User: The target is a methyltransferase domain-containing protein.

Target sequence: MVEYYSDRLSGRRLERCYRIAPPRILRHLRAELDFVADFVGPFDLVLELGCGYGRVLTELCSKAGDVVGIDVSGGSLGYAREYVGSSGKVQLFHMNALSLGFNDDVFDVVVCIQNGISAFHVDPIELVRESLRVTRPNGFCVFSSYSDKIWEERLEWFSIQSEEGLLGEIDWEKTERGQIVCKDGFTATTFREVDFEEIASALGLEAHLLEIDESCLFCCIEKGA

Starting minibinder: SLEEEVTEEALEVLASILEKLQVLVTPEKLEEIKKGVEEEVRAELEKLGDHPKIEEISLSPEFLYGVVGQVIIENNFDKPKN

Modelled complex:
């Protein structure tokens, strides 16, 4: 499997992807961040899966007690140390999200946004199971994907990334609603409500699904007692 | 020991960092981090020549957070085997 976000699109290149986003995507990114930031409290210990260069971590630092970010990309983590600064509230780990080296029942909230549940190219059932393992009883796991309502703007954003040389050339014959394919092997799909419902059903969980800004589909799962 | 080679302020920062990590990871992983941090801090002190006066050396919090961050990133933190 090509580790696209760790090998080709990490660190400053990943930051560039967000800086060139069109206005509708910038609104989406703000709405997603605001929802996650409002979800956490000042005494929460929060974990972000796939933290990249720390874009979300900086927002979480302003709201949460302590913040932990993990990623498999050394390039992204190296830049993240610079990006988030040396406040002492953020701890960064080089770690695989399917095999978290944290103790059971540690985090108040675990977040995986910006379609990470799809972008990791892993079994989403195992990702959710591992996320729940490290979440404390009565804590939450929060996952997001893109709403179908933002497809055209997402395609525009990825086309701009391709034109900038951040992604490979879009394969227009293979690209279809919900799935972007590039000729260099990049793929990006999304999780719909039914996909999240299937995961919850497979794990015997009750999931709360919420669409915000007509752009973000959130799946929130509370760990039981 | 490192405790004899650095200021009390530096030790307090390190203790705070390790206390946060103690909640997150197993005792075995915490000990690995501690050993790595001691090695890196000692290497920095050696760059200053002979054993410098402890009260004149005040490793900044930013430096100490950086050392811990480096050690953590250089280690594999995937879930331990059975």
């Amino acid at each position: 499997m090509v580790e696209y976000y760790s090998d080709r699109l990490s660190g400053r290149r990943l930051e560039r992807c967000y800086r060139i986003a069109p206005p509708r995507i910038l609104r989406h990114l703000r709405a997603e961040l605001d929802f996650v930031a409002d979800f956490v409290g000042p005494f929460d210990l929060v974990l972000e899966l796939g933290c990249g260069y720390g874009r979300v971590l900086t927002e979480l630092c302003s709201k949460a007690g302590d913040v932990v970010g993990i990623d498999v990309s050394g390039g992204s983590l190296g830049y993240a140390r610079e990006y988030v600064g040396s406040s002492g509230k953020v701890q960064l780990f080089h770690m695989n999200a399917l095999s978290l080296g944290f103790n059971d029942d540690v985090f108040d909230v675990v977040v995986c946004i910006q379609n990470g549940i799809s972008a990791f190219h892993v079994d989403p059932i195992e990702l959710v199971r591992e996320s729940l393992r490290v979440t404390r009883p009565n804590g939450f796991c929060v996952f997001s994907s893109y709403s179908d309502k933002i497809w055209e703007e997402r395609l525009e954003w990825f086309s701009i990334q391709s034109e900038e040389g951040l992604l490979g050339e879009i394969d227009w014959e293979k690209t279809e609603r919900g799935q972007i394919v590039c000729k260099d092997g990049f793929t990006a799909t999304t999780f719909r409500e039914v996909d999240f419902e299937e995961i919850a059903s497979a794990l015997g969980l009750e999931a709360h699904l919420l669409e915000i800004d007509e752009s973000c589909l959130f799946c929130c799962i509370e760990k039981g007692a | 020991s490192l405790e004899e080679e650095v200021t009390e302020e530096a030790l307090e920062v390190l203790a705070s960092i390790l206390e946060k990590l103690q909640v997150l990871v197993t005792p075995e992983k915490l000990e690995e981090i501690k050993k790595g941090v001691e090695e890196e801090v000692r290497a920095e002190l050696e760059k200053l020549g002979d054993h410098p006066k402890i009260e004149e050396i005040s490793l900044s919090p930013e430096f100490l957070y950086g050392v811990v961050g480096q050690v953590i990133i250089e280690n594999n933190f995937d879930k331990p085997k059975n």

Expert: All structures and binding outcomes here are computed predictions, not laboratory measurements.

User: What does Val25→Tyr + Glu62→Gln do to the binder? Val25 lies against target Phe93, with a backbone hydrogen bond to Asn103; Glu62 grazes target Ser86.

Expert: The variant is predicted to bind much more weakly, with no reliable placement on the target. Tyrosine may be too bulky for this loop position, though either mutation could be responsible.

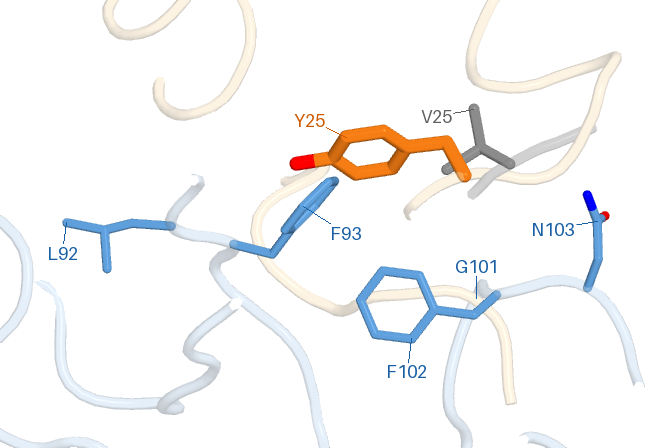
Val25→Tyr near target Phe93 and Asn103, with the old side chain gray, the new one orange and target residues blue. The close-ups each come from a single predicted structure, whose polar contacts are dashed; the text follows the consensus of the predictions, so the two can differ.

User: And Leu21→Asp + Asp78→Lys? Leu21 brushes target Gln91 and Phe93, while Asp78 hydrogen-bonds to the backbone of target Asn96.

Expert: Predicted binding is far weaker, and the pose is uncertain. A charge beside Phe93 may be unwelcome, and lysine cannot accept a hydrogen bond as aspartate does.

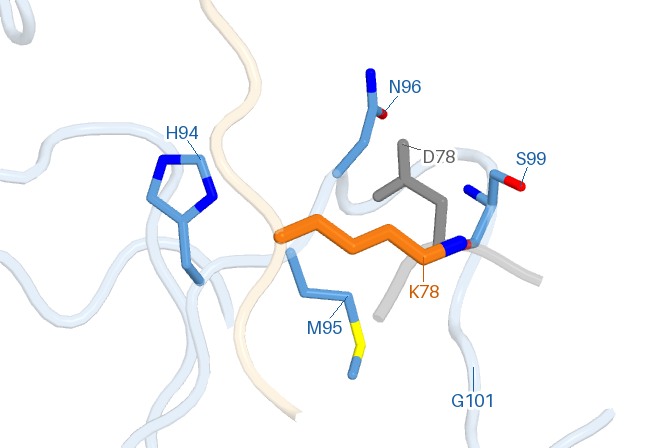
Asp78→Lys near target Met95 and Asn96.

User: What about Val25→Phe + Gly66→Ala? Val25 contacts target Phe93, and Gly66's backbone hydrogen-bonds to target Arg81.

Expert: This pair is predicted to bind much more weakly, without a dependable pose. A second aromatic at 25 strengthens the suspicion of crowding.

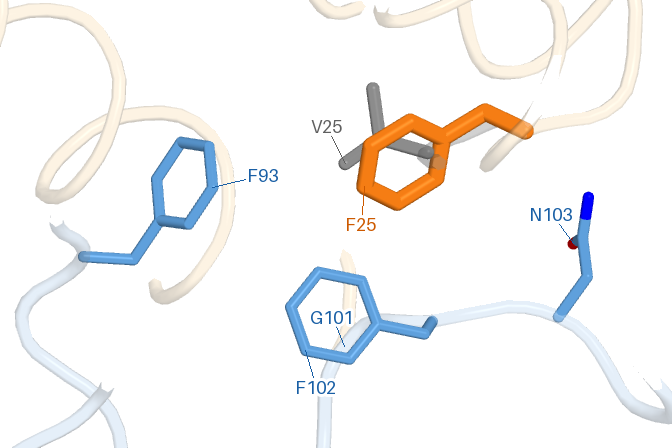
Val25→Phe near target Phe93 and Phe102.

User: Val23→Tyr + Asp78→Leu? Val23's backbone bonds to target Asn103, and Asp78 to target Asn96.

Expert: Binding is expected to be far weaker, and no clear arrangement emerges. Leucine's side chain cannot hydrogen-bond, and tyrosine might distort the loop.

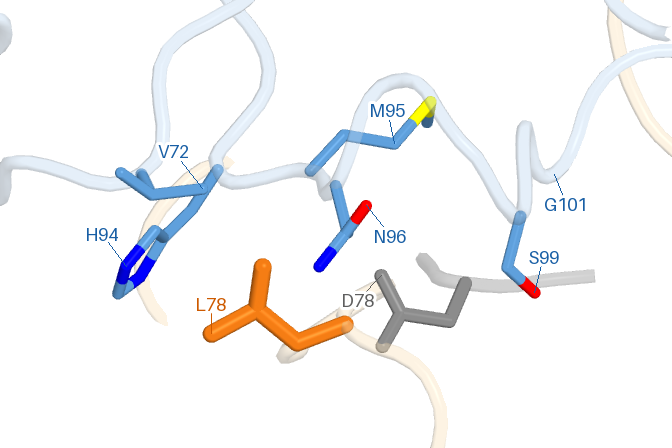
Asp78→Leu near target Asn96 and Ser99.

User: How about Leu21→Val + Ile73→Arg? Leu21 skims target Phe93, and Ile73 rests on target Arg81.

Expert: The variant is predicted to bind much more weakly, its position unresolved. Arginine beside Arg81 could cause repulsion, while valine has less reach than leucine.

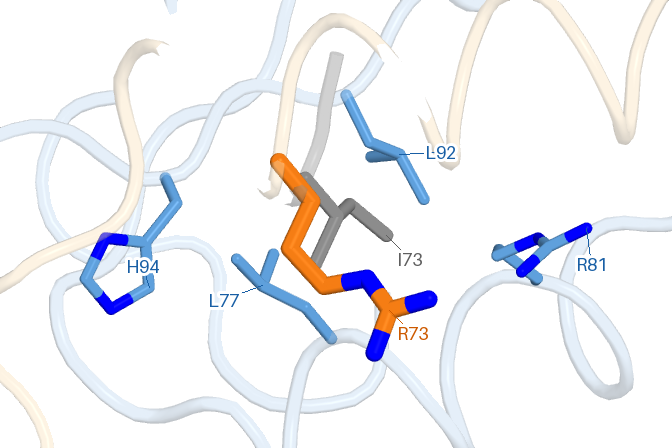
Ile73→Arg near target Leu77 and Arg81.

User: Val25→Tyr + Lys79→Ile? Val25 meets target Phe93; Lys79 bonds to target Ser99 through its backbone and sits near the like-charged Arg133.

Expert: Much weaker binding is predicted, with no trustworthy pose. Every aromatic at 25 has accompanied this result, so Ile79 need not be the cause.

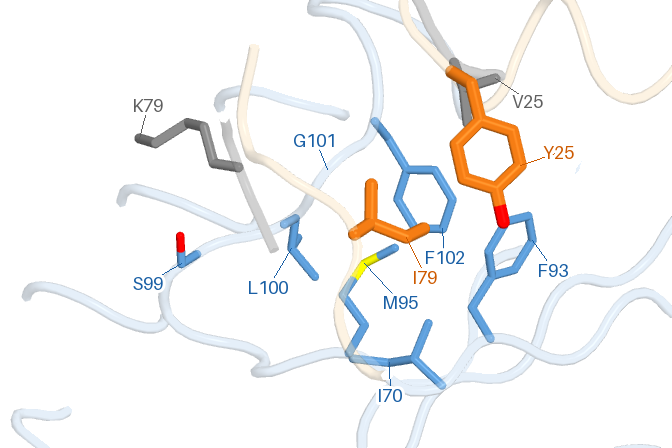
Lys79→Ile + Val25→Tyr near target Phe93, Ser99 and Phe102.

User: What happens with Gln70→Glu + Asp78→His? Gln70 hydrogen-bonds to target Arg81, and Asp78 to target Asn96.

Expert: It is predicted to bind far more weakly and has no settled placement. Glutamate could in principle pair with Arg81, so losing Asp78 seems the likelier problem.

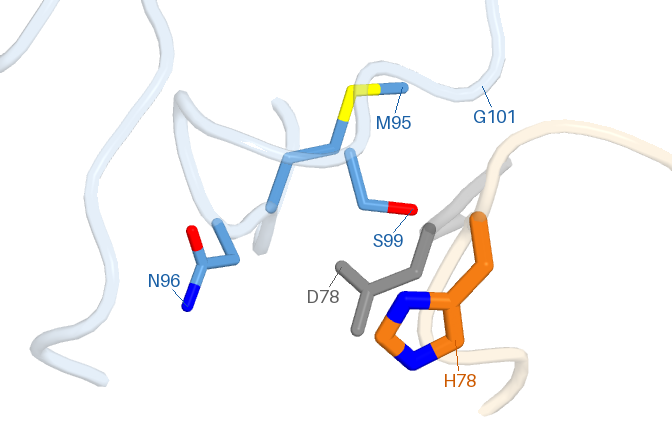
Asp78→His near target Met95 and Asn96.

User: Thr26→Leu + Ile73→Tyr? Thr26 only grazes target Asn103, and Ile73 leans on target Arg81.

Expert: Predicted binding is about the same, so the baseline stays. Leu26 contacts target Gly101 and Phe102, and Tyr73 spreads over target Leu77, Gly78 and Arg81. Losses elsewhere, including binder Lys20's bond to target Gly88, may offset these gains.

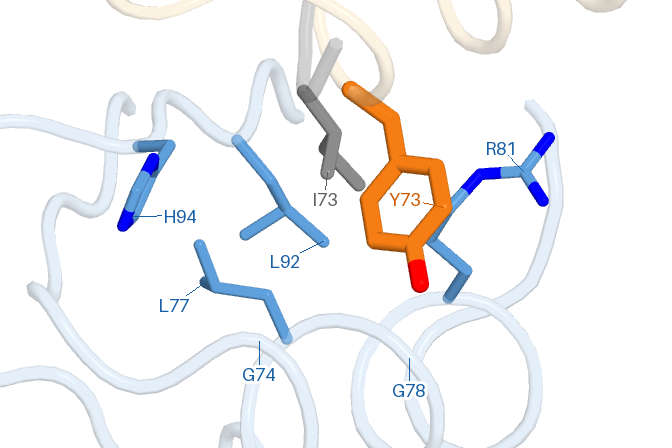
Ile73→Tyr near target Leu77, Gly78 and Arg81.

User: And Leu21→Val + Val23→Gln? Leu21 lightly touches target Gln91 and Phe93; Val23's backbone bonds to target Asn103.

Expert: This variant is predicted to bind more weakly. Gln23 keeps the backbone bond, but Val21 has no lasting contact, and binder Gly66 and Gln70 lose their bonds to target Arg81. Shortening residue 21 may loosen the fit.

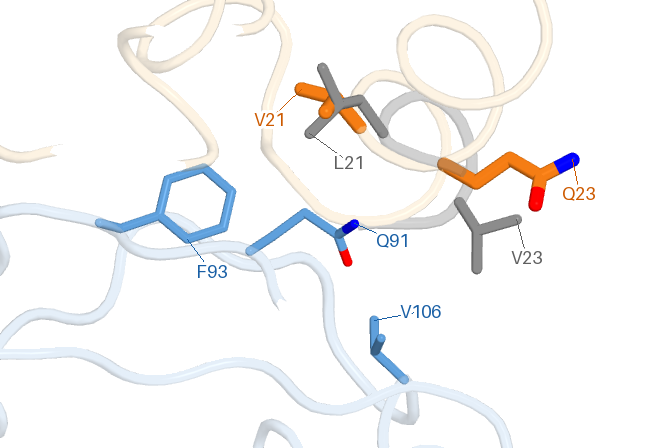
Val23→Gln + Leu21→Val near target Gln91, Phe93 and Val106.

User: Tyr65→Ser + Asp78→Thr? Tyr65 covers the target's Ser86–Gly88 loop, and Asp78 bonds to target Asn96.

Expert: The prediction is weaker binding. Ser65 hydrogen-bonds to target Arg81, and Thr78 to the backbone of target Met95 and Asn96. These bonds probably cannot replace the ring's packing and binder Ile73's lost contact with Arg81.

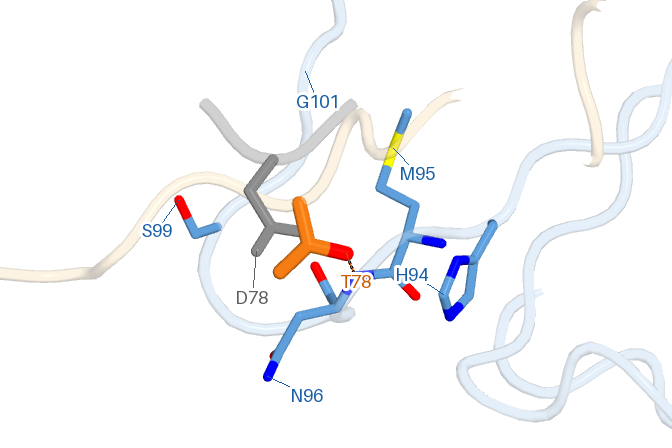
Asp78→Thr near target Met95 and Asn96.

User: What of Gln70→His + Lys79→Tyr? Gln70 bonds to target Arg81; Lys79 contacts target Ser99 and Arg133.

Expert: Binding is predicted to change little. His70 only brushes Arg81, and Tyr79 lies against target Val72 and Asn96. Neither original side chain appears essential, though gains and losses may cancel.

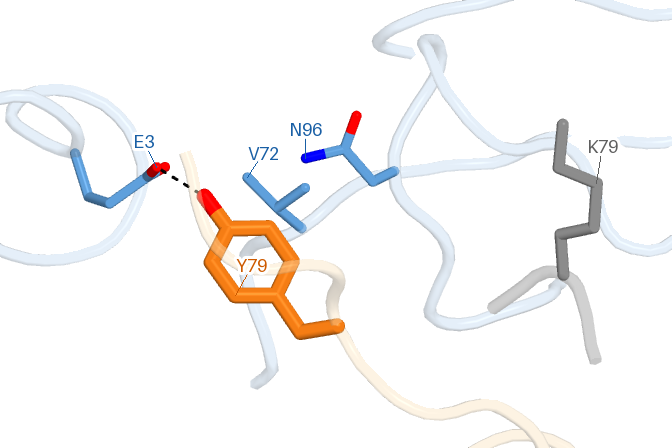
Lys79→Tyr near target Val72 and Asn96.

User: Val23→Phe + Asp78→Gln? The old residues hydrogen-bond to target Asn103 and Asn96, respectively.

Expert: The pair is predicted to bind more weakly, with an uncertain pose. Even polar replacements for Asp78 accompany losses, hinting that its size and charge matter, but it never changes alone.

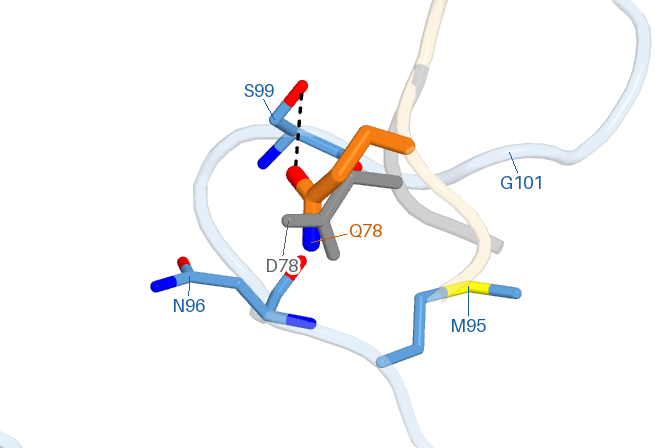
Asp78→Gln near target Asn96 and Ser99.

User: Gly66→Lys + Pro80→Thr? Gly66's backbone bonds to target Arg81, and Pro80 has no lasting contact.

Expert: Predicted binding holds roughly level. Lys66 keeps the backbone bond and Thr80 stays free, although binder Gln70 loses its bond to Arg81. Position 66 apparently has room for a side chain, pointing further to Phe25 in the earlier Ala66 variant.

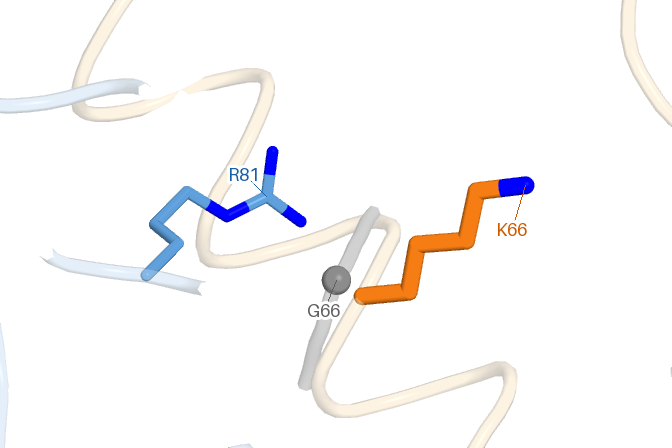
Gly66→Lys near target Arg81.

User: How does Arg42→Lys + Lys53→Asp fare? Neither old residue steadily touches the target.

Expert: It is predicted to bind more tightly and becomes the baseline. Both positions remain off the interface, while binder Thr26 gains a backbone bond to target Asn103 and binder Ile72 meets target Gln91. Any effect is presumably indirect; the contacts do not explain it.

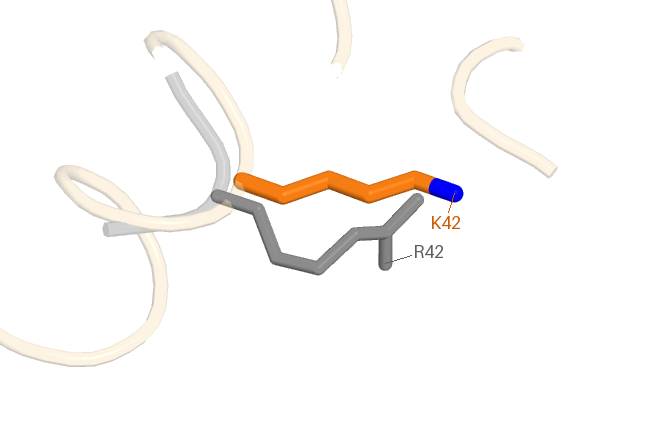
Arg42→Lys, with no target residue close enough to show.

User: On that baseline, Leu21→Ile + Glu62→Ser? Leu21 now rests on target Gln91, and Glu62 skims target Ser86.

Expert: Essentially unchanged binding is predicted, so neither is kept. Ile21 only brushes Gln91, and Ser62 still grazes Ser86. Such marginal contacts probably contribute little.

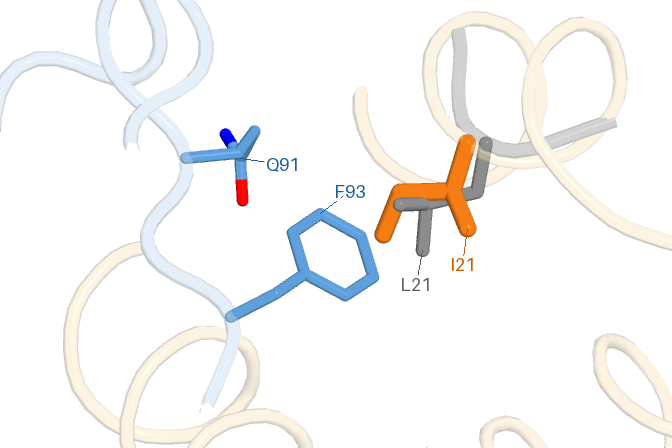
Leu21→Ile near target Gln91 and Phe93.

User: Gln70→Asn + Phe77→Asn? Gln70 lies against target Arg81, and Phe77 against target Phe93 and Met95.

Expert: This variant is predicted to bind more weakly. Asn70 hydrogen-bonds to Arg81, but Asn77 makes no stable contact, and binder Lys20 loses its salt bridge to target Asp66. Removing the ring from a hydrophobic patch is the likely cost.

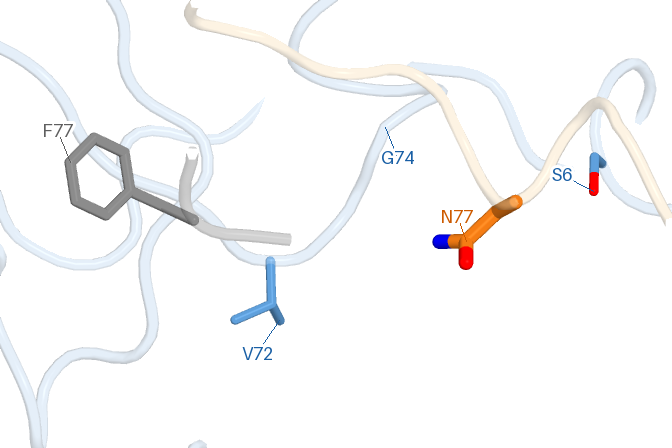
Phe77→Asn with target Ser6, Val72 and Gly74.

User: Ile17→Val + Leu21→Tyr? Ile17 has no consistent contact, and Leu21 sits on target Gln91.

Expert: The variant is predicted to bind much more tightly and becomes the baseline. Val17 meets Gln91, and Tyr21 spans target Leu45, Val68, Gln91, Phe93 and Phe102. The neighboring binder loop shifts: Gln22 takes over backbone bonding to target Asn103, and Leu24 leaves Val68 and Phe93. The ring probably fills this mostly hydrophobic surface better than smaller residues, though Val17 may contribute.

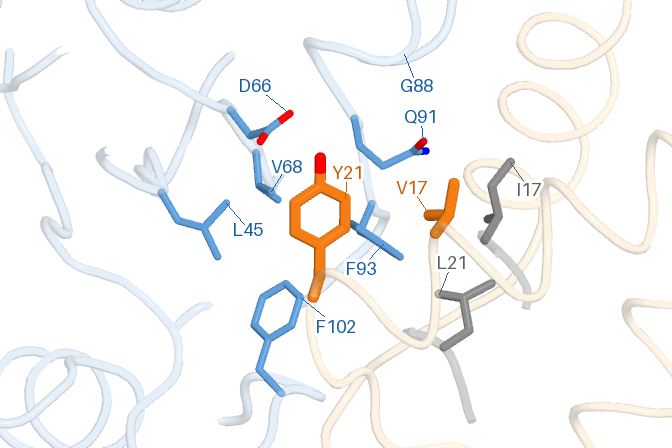
Leu21→Tyr + Ile17→Val near target Leu45, Val68, Gln91, Phe93 and Phe102.

User: And Gly69→Asp + Phe77→Pro? Gly69 grazes target Arg81 and Gln91; Phe77 contacts target Phe93 and Met95, with backbone bonds to His94 and Gly101.

Expert: Far weaker binding is predicted. Asp69 makes only glancing contacts, Pro77 just brushes Phe93, and binder Asn76 and Asp78 lose their bonds to target His94 and Asn96. Proline lacks both an aromatic ring and a backbone NH, which plausibly unseats this loop.

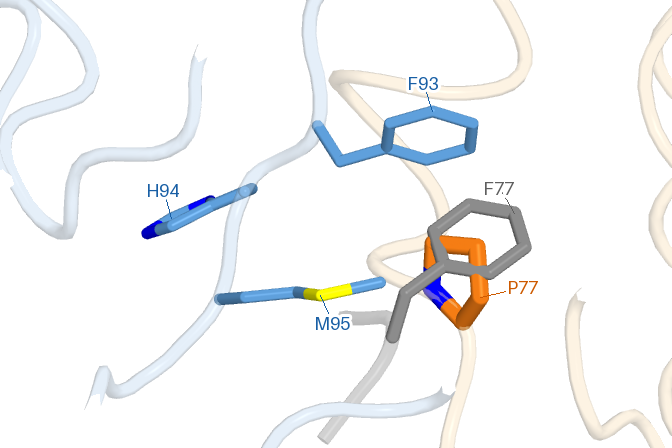
Phe77→Pro near target Phe93, His94 and Met95.

User: Which design is best overall?

Expert: The one carrying Ile17→Val + Leu21→Tyr + Arg42→Lys + Lys53→Asp, predicted to bind much more tightly than the start.

Final sequence: SLEEEVTEEALEVLASVLEKYQVLVTPEKLEEIKKGVEEEVKAELEKLGDHPDIEEISLSPEFLYGVVGQVIIENNFDKPKN

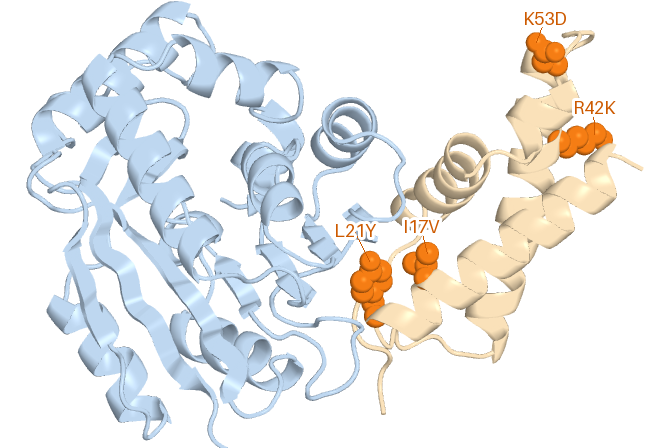
The final complex, with the target pale blue, the binder pale orange and mutated side chains as orange spheres.

User: What does this target want from a binder?

Expert: The predictions favor hydrophobic cover around target Phe93, supplied by binder Tyr21, Val23, Ile72 and Phe77, with aromatic rings at 21 and 77. Polar contacts surround it: binder Lys20 pairs with target Asp66, Asp78 bonds to target Asn96, and the binder's loop backbones bond to target His94, Ser99, Gly101 and Asn103. Binder Tyr65 covers target Ser87 and Gly88, while position 73 suits an uncharged, bulky residue against target Arg81. Positions 66, 70 and 79 appear more flexible in their requirements.

The predictions disfavor aromatics at 23 or 25, valine or aspartate at 21, arginine at 73, and replacing Tyr65, Phe77 or Asp78. Because mutations come in pairs, each single-position preference remains an inference.